# Stepwise editing of an antibody Fv against a KhpB N-terminal domain protein

The target was a bacterial RNA-binding protein KhpB N-terminal domain-containing protein.

Target sequence: MSPKFSIEIEGQTVEEAIKKALKELKASRDKVKIEVVSEEEKGLFGMPGAKPAKVRVSLKKDKENT

Starting Fv, numbered sequentially along each chain: VH: QVQLVQSGAEVKKPGSSVKVSCKASGGTSSSLGTSWVRQAPGQGLEWMGWIDPFVGETNYAQKFQGRVIITADESSNTAYMELNSLKSEDTAVYYCAKEKYFVSSSPSGTVHFIIAIWGQGTMVTVSS VL: DIVLTQTPLSLPVSLGDQASISCRSSQSLVDDDGDNSLHWYLQKPGQSPKLLIYKASNRESGVPDRFSGSGSGTDFTLKISRVEAEDLGVYFCSQDLDGSRTTFGAGTKLELK

All structures and binding effects described here were computed, and none were measured.

## Step 1

The predicted binding call for heavy-chain D52M, Y101G and S108G was a large loss against the starting design, which remained the template. In the template, heavy-chain Asp52 hydrogen-bonded to the backbone of target Arg29, and heavy-chain Tyr101 lay against target Val14, Glu15 and Ile18. The variant could not be placed reliably, so its contacts were unknown. Removing a polar anchor and an aromatic ring together may have undermined the fit.

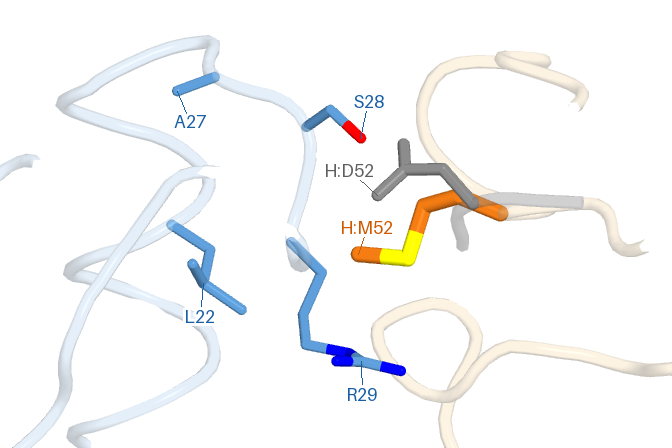
Heavy-chain D52M overlaid on the template pose, with the old side chain gray, the new one orange, and target Leu22, Ala27, Ser28 and Arg29 blue. Each close-up shows one of several predicted models, with close polar atoms joined by dashes; the text follows the consensus of the predictions, so the two can differ.

## Step 2

Binding with heavy-chain S108R and T110I and light-chain G99H was predicted to hold, and the template was kept. Heavy-chain Arg108 formed a salt bridge with target Glu35 but sat near the like charge of target Lys33, with which heavy-chain position 110 lost contact. Light-chain His99 rested on target Asp30, giving up the glycine's backbone hydrogen bond to target Arg29. These changes may have offset one another.

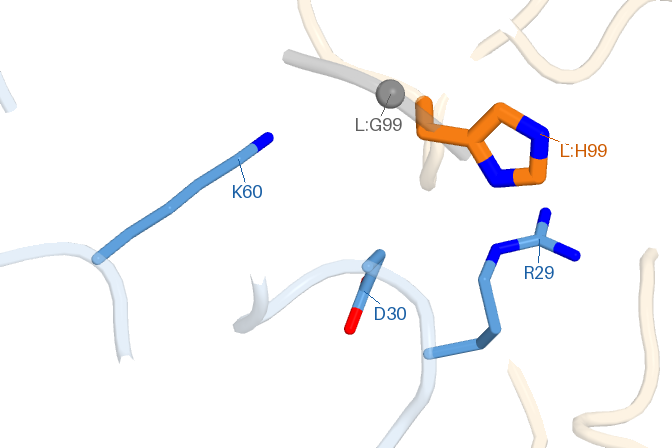
Light-chain G99H beside target Arg29, Asp30 and Lys60.

## Step 3

Heavy-chain T28I, T110V and V111P were predicted to render the Fv far less potent at binding than the template. No dependable model of the complex emerged. Heavy-chain Val111 had nestled against target Ile18 and Ile34 and hydrogen-bonded, backbone to backbone, with the latter. Proline lacks an amide hydrogen and could have disrupted this strand pairing, although its effect was not isolated.

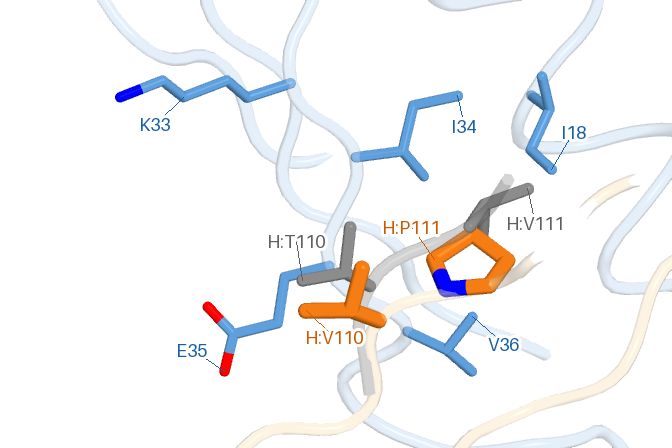
Heavy-chain V111P and T110V with target Ile18 and Lys33 to Val36.

## Step 4

The computed binding call for heavy-chain T28Q and F113L and light-chain S100D was a loss. Heavy-chain Leu113 still met target Arg29 but no longer reached target Ile34. Light-chain Asp100 replaced a hydrogen bond to target Asp30 with a close approach of negative charges, while heavy-chain position 28 switched from target Glu15 to Thr13. Reduced hydrophobic contact and repulsion plausibly outweighed a new salt bridge between heavy-chain Glu74 and target Lys19.

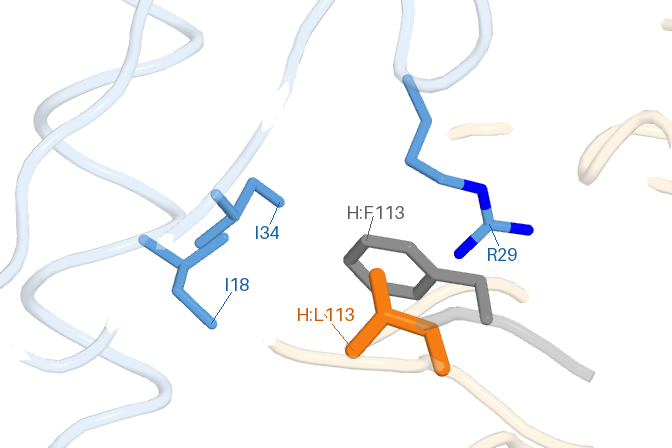
Heavy-chain F113L with target Ile18, Arg29 and Ile34.

## Step 5

Modelled binding with heavy-chain L32S, S108R and T110I improved, and this variant became the template. Heavy-chain Ser108 had only grazed the target strand, whereas arginine formed a salt bridge with its Glu35. Heavy-chain Ile110 leaned on the same glutamate, where threonine had touched target Lys33. Heavy-chain position 32 made no lasting contact before or after. The two CDR-H3 edits had brought no gain in step 2, so either light-chain G99H had masked their benefit or L32S helped indirectly.

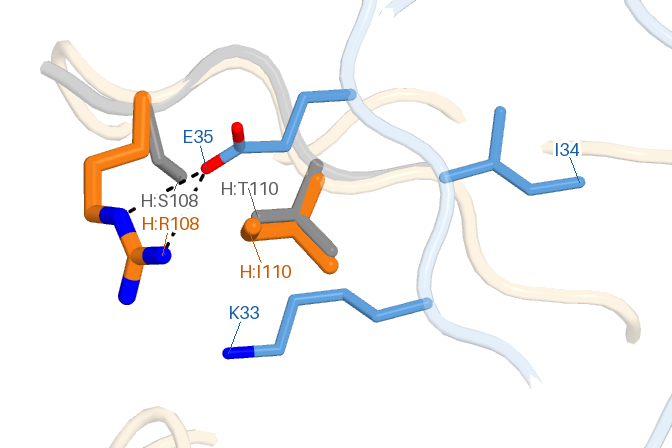
Heavy-chain T110I and S108R along target Lys33, Ile34 and Glu35.

## Step 6

Heavy-chain S31P, V111Y and F113M were expected to make the Fv a far weaker binder than the template. Heavy-chain Tyr111 preserved the backbone bond to target Ile34 and extended to target Val36. However, heavy-chain Met113 lost target Ile34, and heavy-chain Tyr101 lost target Ile18. The bulkier residue at 111 may have crowded this hydrophobic cluster just as the phenylalanine ring was removed. Heavy-chain Pro31 settled against target Glu15.

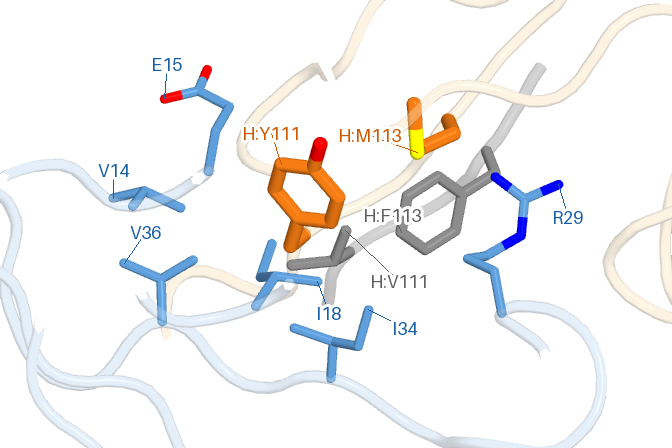
Heavy-chain V111Y and F113M near target Ile18, Arg29, Ile34 and Val36.

## Step 7

For heavy-chain G109D and V111P and light-chain D32E, the predicted binding call was a large loss. Heavy-chain Pro111 touched target Ile34 but lacked the valine's backbone hydrogen bond and its contact with target Ile18, supporting the interpretation of step 3. Heavy-chain Asp109 kept the backbone bond to target Val36. Light-chain Glu32 merely took over the salt bridge to target Lys33 from light-chain Asp33.

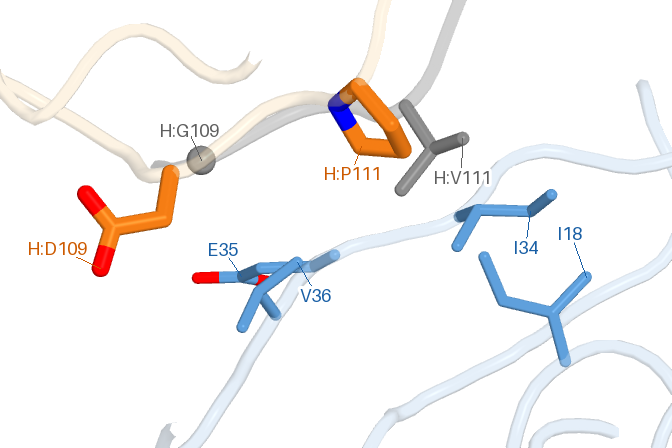
Heavy-chain V111P and G109D with target Ile18, Ile34, Glu35 and Val36.

## Step 8

Computed binding with heavy-chain F54N and R108S and light-chain S100T held, leaving the template unchanged. Heavy-chain Phe54 had covered Lys19, Leu22 and Lys23 on the target helix, whereas asparagine reached only Leu22. Heavy-chain Ser108 gave up the salt bridge to target Glu35, and light-chain Thr100 touched target Asp30 without hydrogen bonding. The lost interactions therefore appeared to contribute little on balance.

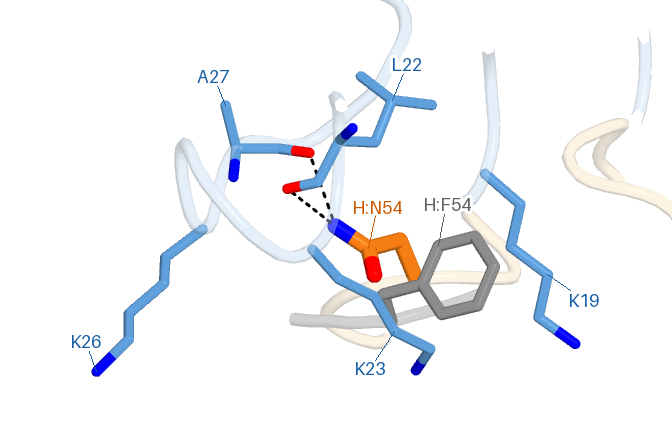
Heavy-chain F54N facing target Lys19, Leu22 and Lys23.

## Step 9

Heavy-chain S29G and Y101Q and light-chain D32P left the Fv about as potent in predicted binding as the template, which was retained. Heavy-chain Gln101 kept the tyrosine's contact with target Ile18 but not with target Val14 or Glu15. The other edited positions had little or no contact in either form. An aromatic ring at heavy-chain 101 thus seemed dispensable.

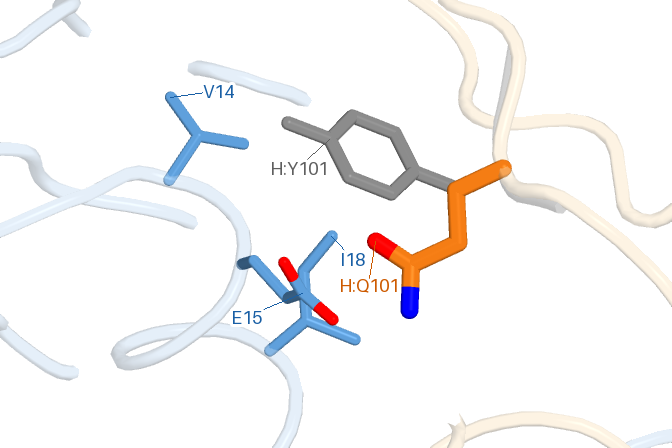
Heavy-chain Y101Q with target Val14, Glu15 and Ile18.

## Step 10

The modelled binding call for heavy-chain S29Y, S31K and F113L was a large loss. As in step 4, heavy-chain Leu113 fell short of target Ile34. Heavy-chain Glu57 and Asn59 also disengaged from target Ser28 and Asp30, respectively. Heavy-chain Tyr29 gained a backbone hydrogen bond to target Glu15, and heavy-chain Lys31 only brushed target Lys19, which apparently could not compensate for a looser central interface.

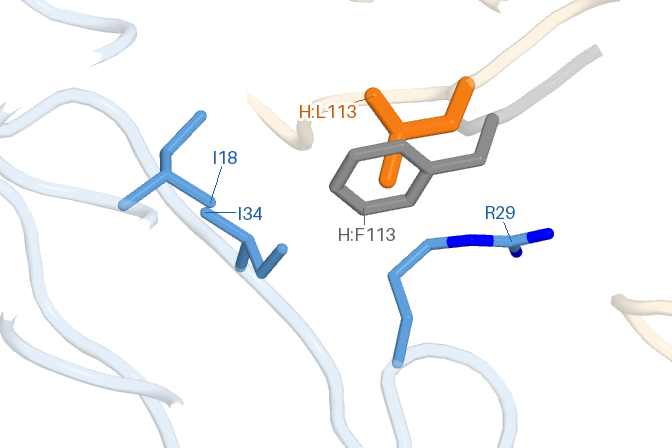
Heavy-chain F113L amid target Ile18, Arg29 and Ile34.

## Step 11

Predicted binding with heavy-chain V103R, R108E and F113W worsened sharply. Heavy-chain Trp113 contacted target Ile18, Arg29 and Ile34, but heavy-chain Trp50 lost its hold on that arginine. Heavy-chain Arg103 hydrogen-bonded to the backbone of target Val36, while heavy-chain Gly109 ceased to do so. Heavy-chain Glu108 could not form a salt bridge with target Glu35. The larger side chains may have made their contacts by displacing more useful ones.

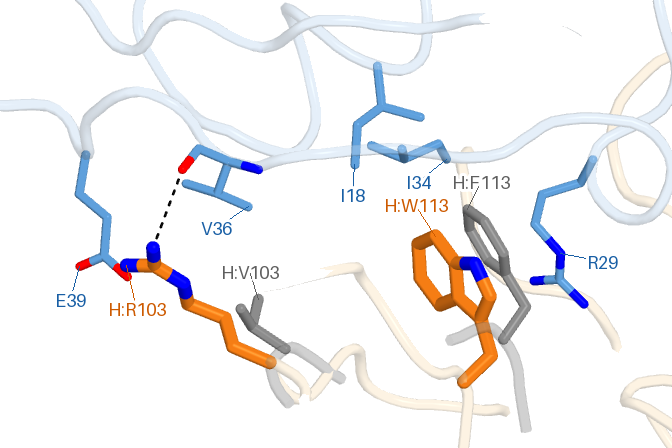
Heavy-chain F113W and V103R with target Ile18, Arg29, Ile34, Val36 and Glu39.

## Step 12

Heavy-chain F54V, Y101I and G109K were predicted to render the Fv more potent at binding, and the variant became the template. Heavy-chain Lys109 kept the glycine's backbone bond to target Val36 and added packing against it. The smaller heavy-chain Val54 retained target Leu22 and Lys23, and heavy-chain Ile101 retained target Glu15. Target Lys19 and Ile18, released by the aromatic rings, were taken up by heavy-chain Ser30 and Ser31. Trimming the rings may have let CDR-H1 approach the helix, but no edit was tested alone.

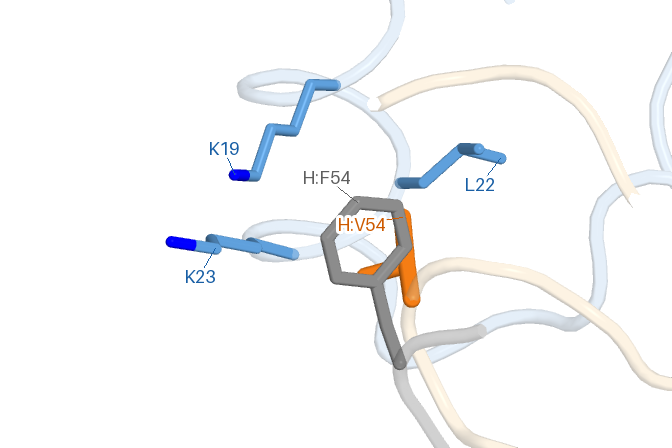
Heavy-chain F54V against target Lys19, Leu22 and Lys23.

## Step 13

The computed binding call for heavy-chain G33A, E57D and V103I was essentially no change, so the template stood. Heavy-chain Asp57 avoided the glutamate's repulsion with target Asp30 but forfeited its salt bridge to target Lys31, possibly an even trade. Heavy-chain Ile103 met target Val36 as valine had, and heavy-chain Ala33 skimmed target Arg29. The hydrogen bond from heavy-chain Asn59 to target Asp30 disappeared without evident cost.

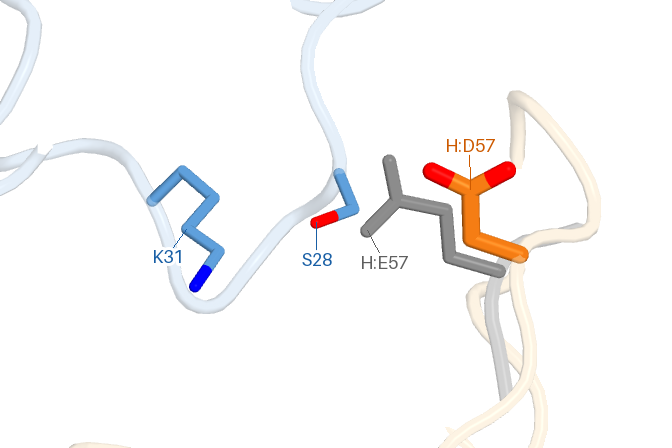
Heavy-chain E57D near target Ser28 and Lys31.

## Step 14

Modelled binding with heavy-chain D52I and F113V and light-chain G99P worsened greatly. Each original residue had engaged target Arg29, the phenylalanine by packing and the others by hydrogen bonding. None of the replacements made stable contact with the target. The Fv shifted, and heavy-chain Trp50 also parted from the arginine, suggesting that the site surrounding it helped to orient the complex.

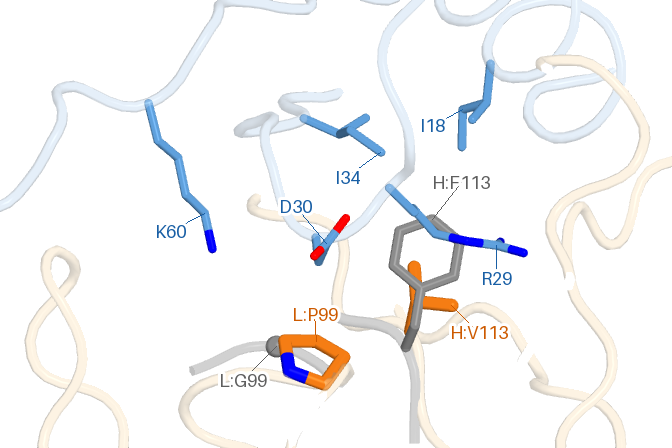
Heavy-chain F113V and light-chain G99P with target Ile18, Arg29, Asp30, Ile34 and Lys60.

## Step 15

Heavy-chain E99K, I101T and R108G were expected to leave the Fv far less potent at binding than the template. Charge reversal at heavy-chain 99 abolished the salt bridge to target Arg29, and heavy-chain Gly108 lost that to target Glu35. Heavy-chain Thr101 exchanged packing on target Glu15 for a hydrogen bond. Because removing heavy-chain Arg108 had been tolerated in step 8, E99K was the likeliest cause, though it was not isolated.

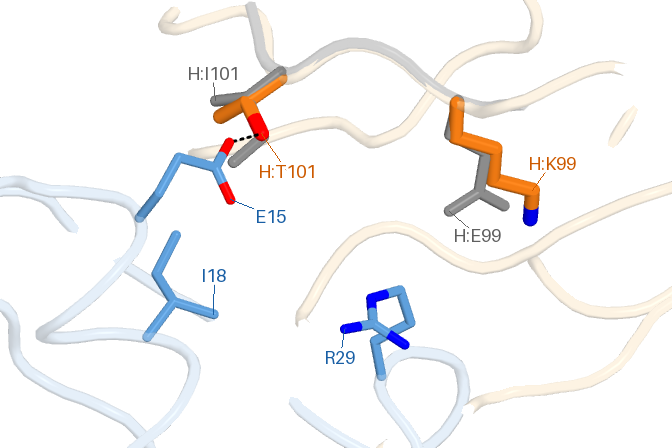
Heavy-chain I101T and E99K with target Glu15, Ile18 and Arg29.

## Final design and target preferences

The best design came from step 12. It carried heavy-chain L32S, F54V, Y101I, S108R, G109K and T110I, and was predicted to bind better than the starting Fv through a confidently modelled interface.

Final sequence: VH: QVQLVQSGAEVKKPGSSVKVSCKASGGTSSSSGTSWVRQAPGQGLEWMGWIDPVVGETNYAQKFQGRVIITADESSNTAYMELNSLKSEDTAVYYCAKEKIFVSSSPRKIVHFIIAIWGQGTMVTVSS VL: DIVLTQTPLSLPVSLGDQASISCRSSQSLVDDDGDNSLHWYLQKPGQSPKLLIYKASNRESGVPDRFSGSGSGTDFTLKISRVEAEDLGVYFCSQDLDGSRTTFGAGTKLELK

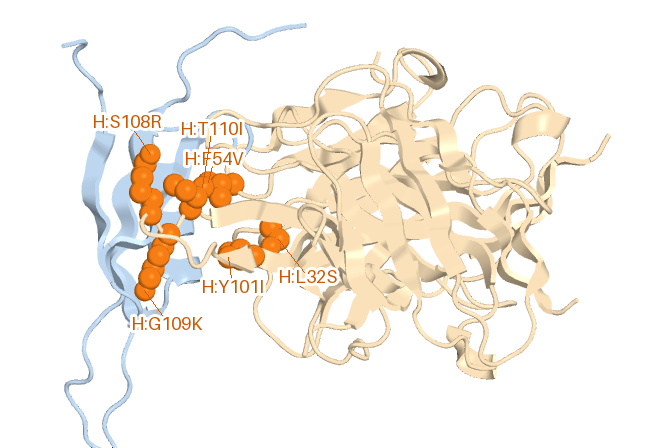
The final complex, with the target pale blue, the Fv pale orange, and side chains that differ from the start as orange spheres.

The predictions favored enclosing target Arg29 with acidic heavy-chain Asp52 and Glu99, aromatic heavy-chain Trp50 and Phe113, and the backbone of light-chain Gly99. They also favored backbone pairing of heavy-chain positions 109 and 111 with target Val36 and Ile34, with a compact valine at 111 reaching target Ile18.

The periphery was more permissive. On the heavy chain, the predicted gains included branched aliphatic residues at 54, 101 and 110 and basic residues at 108 and 109, although edits always came in groups and individual contributions remained inferred. With the same caveat, the predictions disfavored proline or tyrosine at heavy-chain 111, every tested replacement of heavy-chain Phe113, removal of the acids at heavy-chain 52 and 99, and an acid at light-chain 100 facing target Asp30.